Designing a minibinder against an HhH-GPD domain-containing protein

A helical tyrosine, with a ring for packing and a hydroxyl for hydrogen bonding, is the most distinctive residue of this site on an HhH-GPD domain-containing protein from Lactobacillales. All structures and binding effects here are computed, not measured.

Target sequence: MLNNESARQLIEEIIKLYPDAKPTMRYENPFQLMLVVILSAQATDASVEKVTDKLFERYPNPEAVVQSSPEEIEGYINSIGLYRNKAKYIYKSSQQLLDNFQGQVPQ

Starting 94-residue binder: NDDLEYVLLSQDFDDDDEGFDDNFAIFLNPLRFVFRRRGQGRLGEVFARELDDLRRTDRDAAREFRRIFRVEFRNNGGNAIIAVIRALEAVLNR

Co-folded model of the target and the binder:
Amino acid sequence: MLNNESARQLIEEIIKLYPDAKPTMRYENPFQLMLVVILSAQATDASVEKVTDKLFERYPNPEAVVQSSPEEIEGYINSIGLYRNKAKYIYKSSQQLLDNFQGQVPQ
Amino acid sequence: NDDLEYVLLSQDFDDDDEGFDDNFAIFLNPLRFVFRRRGQGRLGEVFARELDDLRRTDRDAAREFRRIFRVEFRNNGGNAIIAVIRALEAVLNR
Repeated sequence: MLNNESARQLIEEIIKLYPDAKPTMRYENPFQLMLVVILSAQATDASVEKVTDKLFERYPNPEAVVQSSPEEIEGYINSIGLYRNKAKYIYKSSQQLLDNFQGQVPQ
Repeated sequence: NDDLEYVLLSQDFDDDDEGFDDNFAIFLNPLRFVFRRRGQGRLGEVFARELDDLRRTDRDAAREFRRIFRVEFRNNGGNAIIAVIRALEAVLNR
């Protein structure tokens, strides 16, 4: 059974053997990055790129998403696989992002 | 930023059997992303592949992995690497 120190050491050794290259998708801010990461699950870059311009325009921030609905989000991404659950994931992630900011506001 | 990573990985999606496979598959991409941002993208790919295989071969273990991952992720300050290892150990060694 691994403890925290042993687990970290094992992972660091594995990482030394397998350095990574990073693919990138177009985004301008962390919220757009969140959308891209969700949309890219089991989807081609080409299919995601087809929807991001209109999606980013409609949903510039998490407030815009929570004022919408998963069903409306589906209409923007329905050409992508898993789009119903991706729409729910986007909606719930946006709510949680707003809740976390509210929880961070000083009293 | 770390708030974004936490939101991406801490989702409490419905564990209805109808949606589990799709939600698990969607979760694996944020996991890859967080590992890649920490300079550990190859490890993230290995874990994501092994977790997808687990889902296909032992769905109950994959459900238990997801439950334990959420708890460990929260309890270890949002450390995805620790959480994956702890959750895998729990489901593979039970």

That tyrosine is target Y89. Target residues are always labelled as such; all others belong to the binder. Each mutant is built on the current lead, the best design so far.

1. Can the F47Y mutant out-bind the starting design in the model? Result: Yes, and it becomes the current lead. The start has no reliable placement on the target. Y47 adds a hydroxyl in helix 3 but makes no lasting target contact, so contacts do not explain the gain.

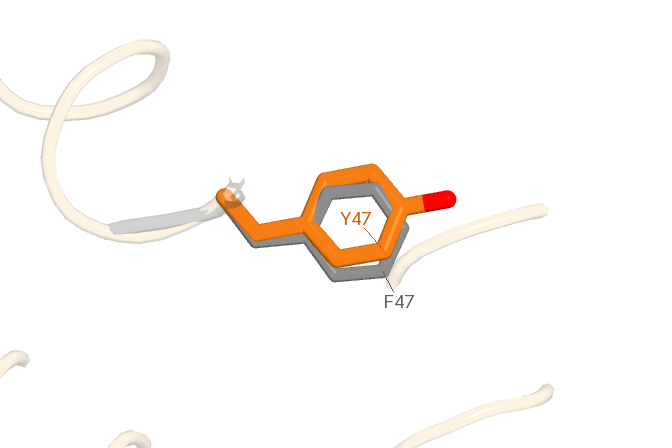
F47Y, with the old side chain gray and the new one orange; target residues, blue elsewhere, are too distant to draw. Here and below, any dashes link polar atoms that lie close in one sampled model; a bond that most other predictions lack is treated as absent in the text.

2. Do D3E, F13L, R32A and F33Y make a stronger or weaker predicted binder? Result: Much weaker, with no dependable binding mode. In the lead, D3 rests on target P106, F13 on target Y89 and K92, and F33 on target L33 and V37; R32 has no steady partner. A hydroxyl at position 33 may suit that greasy patch poorly, but no mutation is isolated.

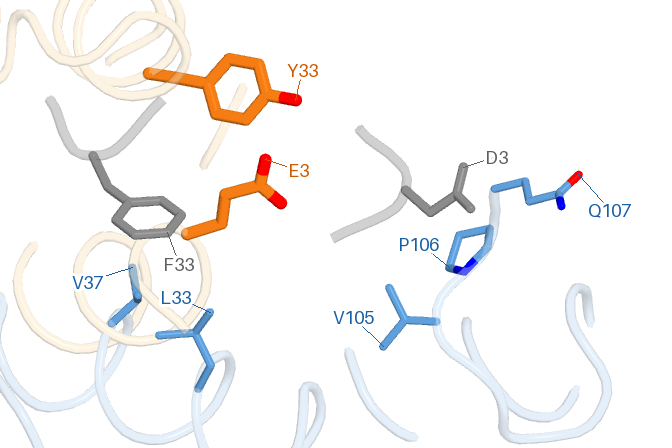
F33Y and D3E with target L33, V37 and P106.

3. Do D3Q and N23D compromise predicted recognition of the target? Result: No, it improves, and both are kept. Neutral Q3 in helix 1 retains target P106 and adds target F101. In helix 2, D23 turns packing against target N85 into a hydrogen bond, while D22 loses its own bond there. Either mutation could be responsible.

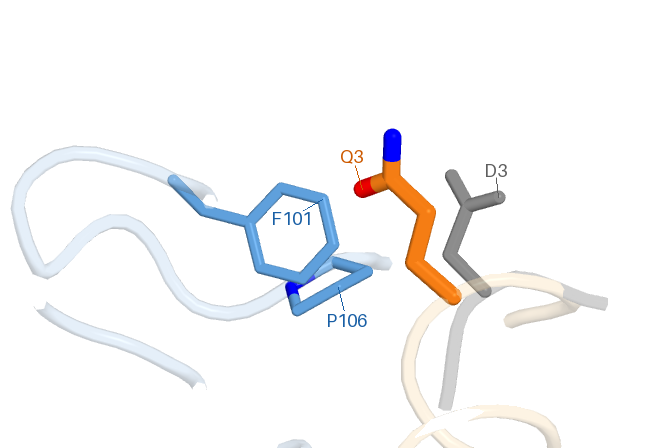
D3Q with target F101 and P106.

4. Would you expect D14E to make a better or a worse binder? Result: A far better predicted binder, and the new lead. Loop residue D14 has no consistent partner, whereas E14 forms a salt bridge with target K92, probably because the extra methylene extends its reach. The binder repositions, and D12 gains a backbone hydrogen bond to the same lysine.

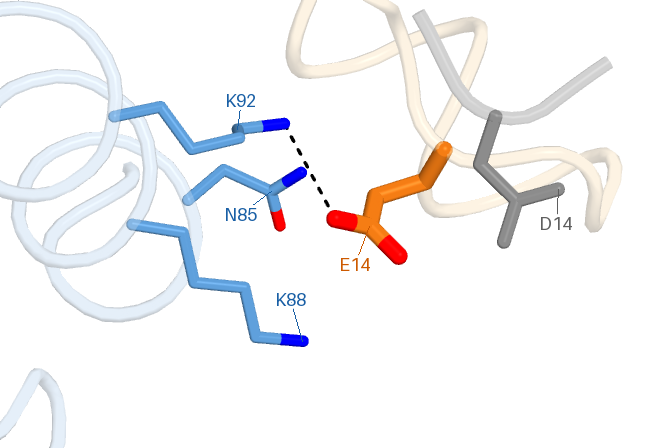
D14E with target N85, K88 and K92.

5. Can the D22A mutant out-bind the current lead? Result: No, it ties in the prediction and is set aside. D22 in helix 2 lies against target L82 and N85. Alanine keeps only the latter, and G19 loses its backbone hydrogen bond to target N85. The carboxylate appears dispensable.

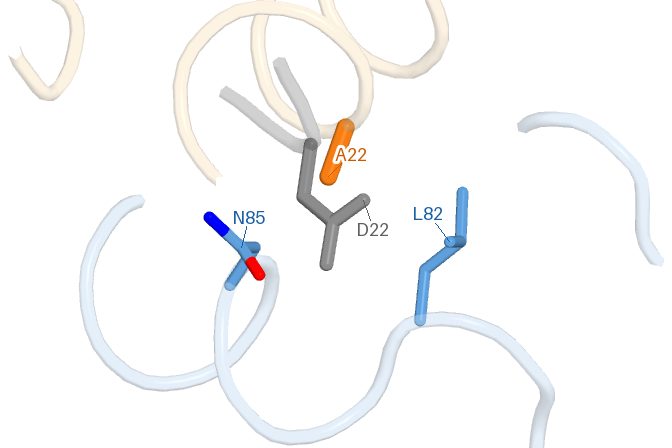
D22A with target L82 and N85.

6. Is the L8P, Q11I, E14W and R37Y mutant a stronger or weaker predicted binder? Result: Far weaker, with no reliable placement. In the lead, L8 nestles against target M34, V37 and I38 and makes a backbone hydrogen bond to target Y89. Q11 hydrogen-bonds to target S93 and Q96, E14 pairs with target K92, and R37 grazes target L17. Proline may distort helix 1, and I11 and W14 cannot reproduce those polar links, but the blame cannot be divided.

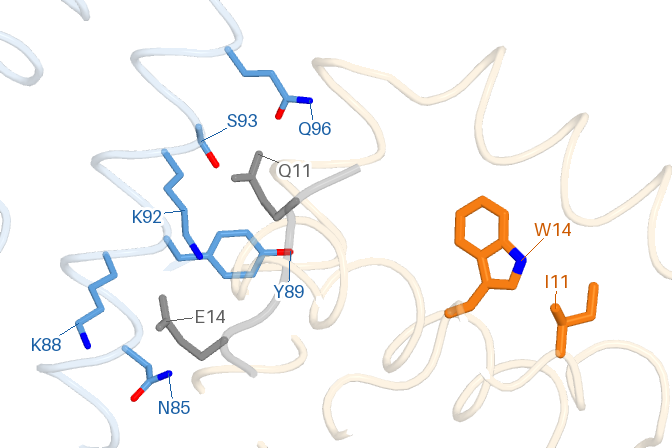
Q11I and E14W with target Y89, K92, S93 and Q96.

7. Do N1T, A25L, F27I and G77Q compromise modelled recognition? Result: Yes, severely, and no convincing complex forms. The original residues only brush the surface: N1 at target L10, A25 at target A41, Q42 and L82, F27 at target Y89, and G77 at target Q107. Such light contacts do not identify a cause.

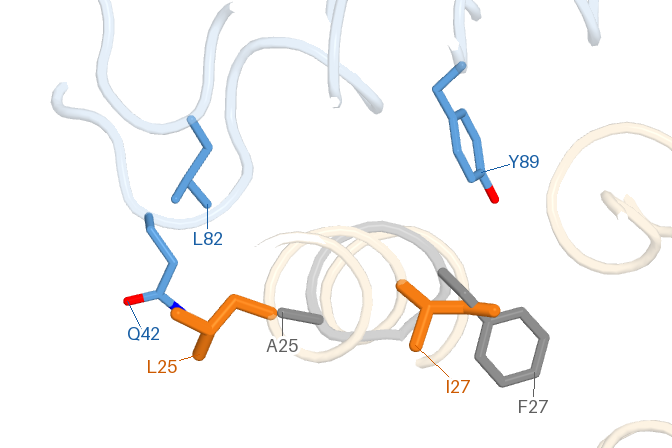
A25L and F27I with target Q42, L82 and Y89.

8. Does A25E turn the lead into a better or a worse binder? Result: A far worse predicted binder. Both side chains at this helix 2 position just skim target A41, Q42 and L82, so contacts leave the loss unexplained. A larger, charged group may be costly here without a positive partner.

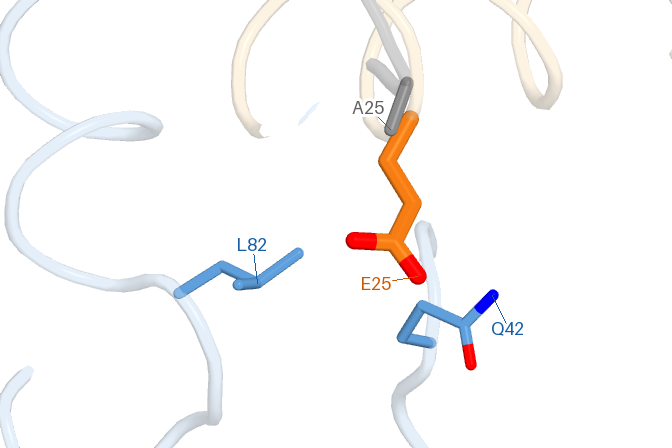
A25E with target Q42 and L82.

9. Can the L4I mutant out-bind the current lead? Result: No, it is predicted to fall far short. L4 in helix 1 sits against target L33 and M34; I4 meets target P30, M34 and L97, and the binder moves. Isoleucine branches nearer the backbone, which may alter how the helix seats in this particular design.

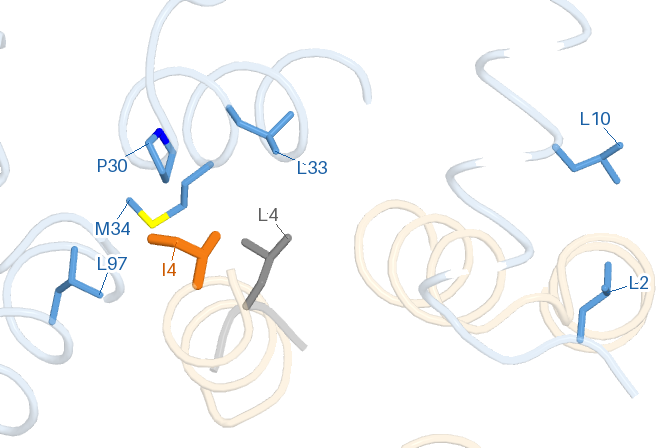
L4I with target P30, L33, M34 and L97.

10. Is the Q3M mutant a stronger or weaker predicted binder? Result: Weaker. Q3 now touches target F101 and V105, while M3 touches target L97 and F101. Extra hydrophobicity does not pay, perhaps because this position near the start of helix 1 stays partly exposed to water.

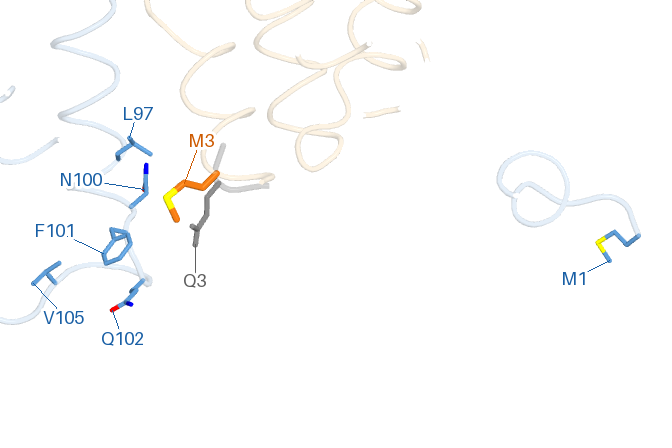
Q3M with target L97, F101 and V105.

11. Does G19V compromise recognition? Result: Yes, predicted recognition drops sharply. G19 in helix 2 makes a backbone hydrogen bond to target N85, which valine hardly reaches. V7 gains target F101, but Q11 loses packing against target S93. A branched side chain may prevent the close approach that glycine allows.

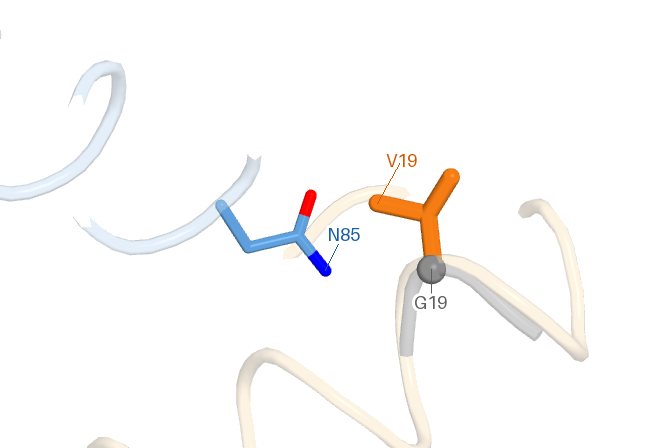
G19V with target N85.

12. Would you judge the N29I mutant a better or a worse binder? Result: Far worse in the model, which finds no dependable placement. N29 in helix 2 hydrogen-bonds to the backbone of target V37 and leans on target A41. Isoleucine is similar in size but lacks the amide, suggesting that the bond matters.

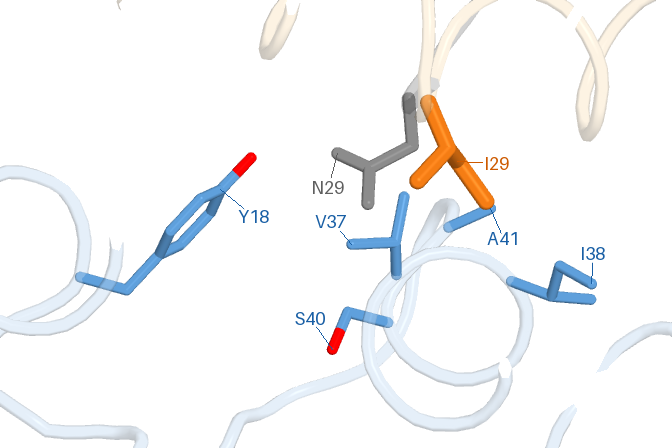
N29I with target V37, I38, S40 and A41.

13. Can the mutant carrying S10N and A25E out-bind the current lead? Result: No, its computed binding falls far short. S10 in helix 1 scarcely meets target Q96, whereas N10 packs and hydrogen-bonds there. Meanwhile Q11 loses its bond to that glutamine and its packing on target K92 and S93. Position 25 keeps its faint contacts. A25E is very harmful alone, so the effect of S10N is unclear.

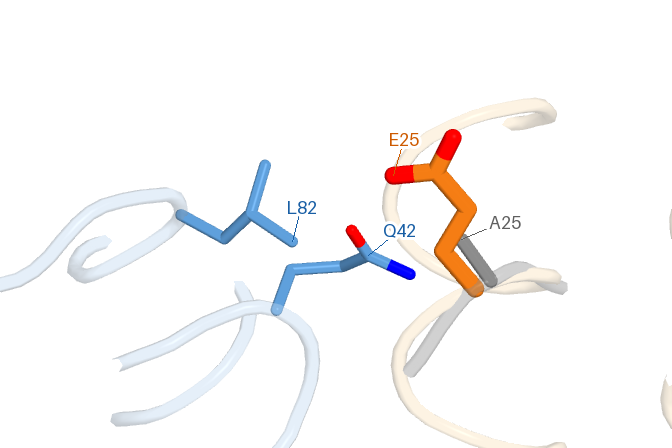
A25E with target Q42 and L82.

14. Do F13L and G19V give a stronger or weaker predicted binder? Result: Much weaker. Loop position 13 only grazes target Y89 with either side chain. V19 again forfeits the bond to target N85 as V7 gains target F101, and E14 loses its salt bridge. G19V could account for the drop by itself.

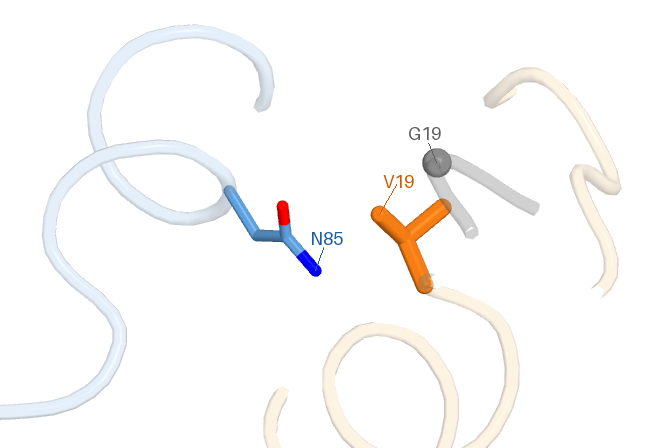
G19V with target N85.

15. Do L4I, S10N, D22A and P30V compromise predicted recognition? Result: No, it improves, and all four are kept. I4 again trades target L33 for target P30 and L97, N10 loses the faint touch on target Q96, and A22 keeps target N85 but not target L82. V30, like the proline before it, rests on target V37. L8 and D23 gain packing on target Y89, and A25 on target Q42, while Q11 loses packing on target S93, and I26 on target L82. Removing proline may regularize helix 2, but P30V is never tested alone. Since L4I alone is harmful, context evidently matters.

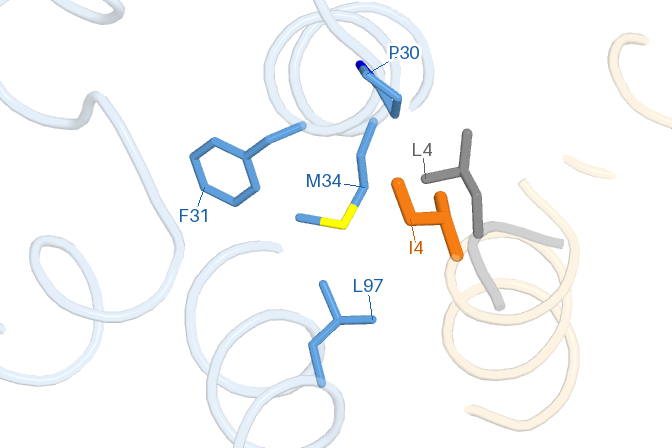
L4I with target P30, F31, M34 and L97.

16. Does F27L make a better or a worse binder? Result: A far worse predicted binder. Either side chain only brushes target Y89, yet the binder shifts. L8 loses packing on target Y89, and Q11 loses packing on target K92 and its bond to target Q96. New contacts from N10 to target Q96 and F13 to target K92 do not compensate. The ring may brace helix 2 within the binder.

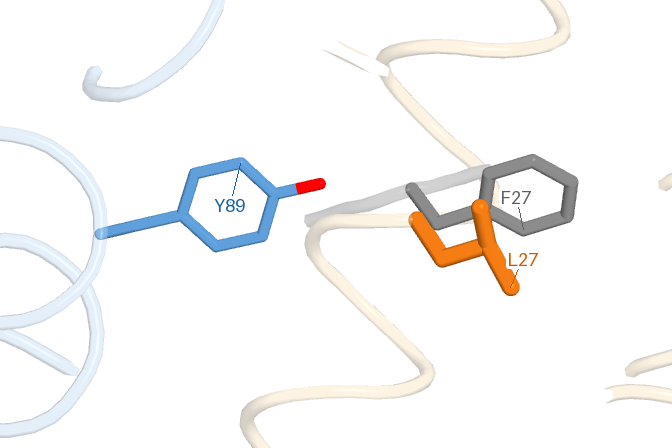
F27L with target Y89.

The best design is mutant 15, predicted to bind far better than the start. It carries D3Q, L4I, S10N, D14E, D22A, N23D, P30V and F47Y.

Final sequence: NDQIEYVLLNQDFEDDDEGFDADFAIFLNVLRFVFRRRGQGRLGEVYARELDDLRRTDRDAAREFRRIFRVEFRNNGGNAIIAVIRALEAVLNR

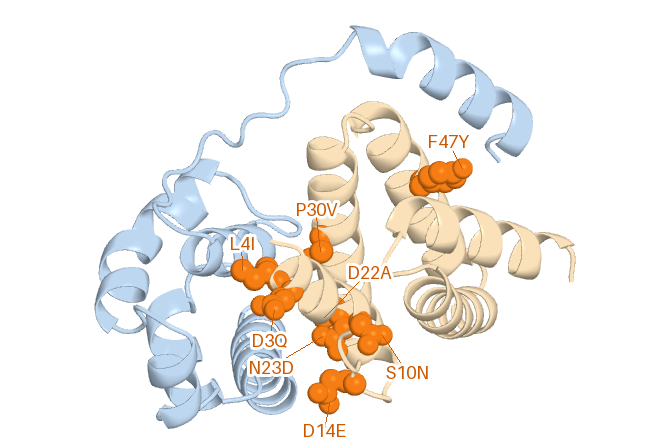
The final complex, with the target pale blue, the binder pale orange and side chains that differ from the start as orange spheres.

The predictions favor hydrophobic side chains on two binder helices. I4, V7 and L8 together cover target P30, M34, I38, Y89 and L97. I26 spans target I38, A41, N85, K86 and Y89, while V30 and F33 meet target V37.

They also favor well-placed polar groups: glutamine at 11 for target S93 and Q96, glutamate at 14 for target K92, aspartate at 23 for target N85, and asparagine at 29 for the backbone of target V37.

They argue for keeping glycine at 19, alanine at 25 and phenylalanine at 27, modest as their contacts look. They disfavor methionine at 3, L4I without its companion mutations, and trading hydrogen-bonding residues for hydrophobic bulk.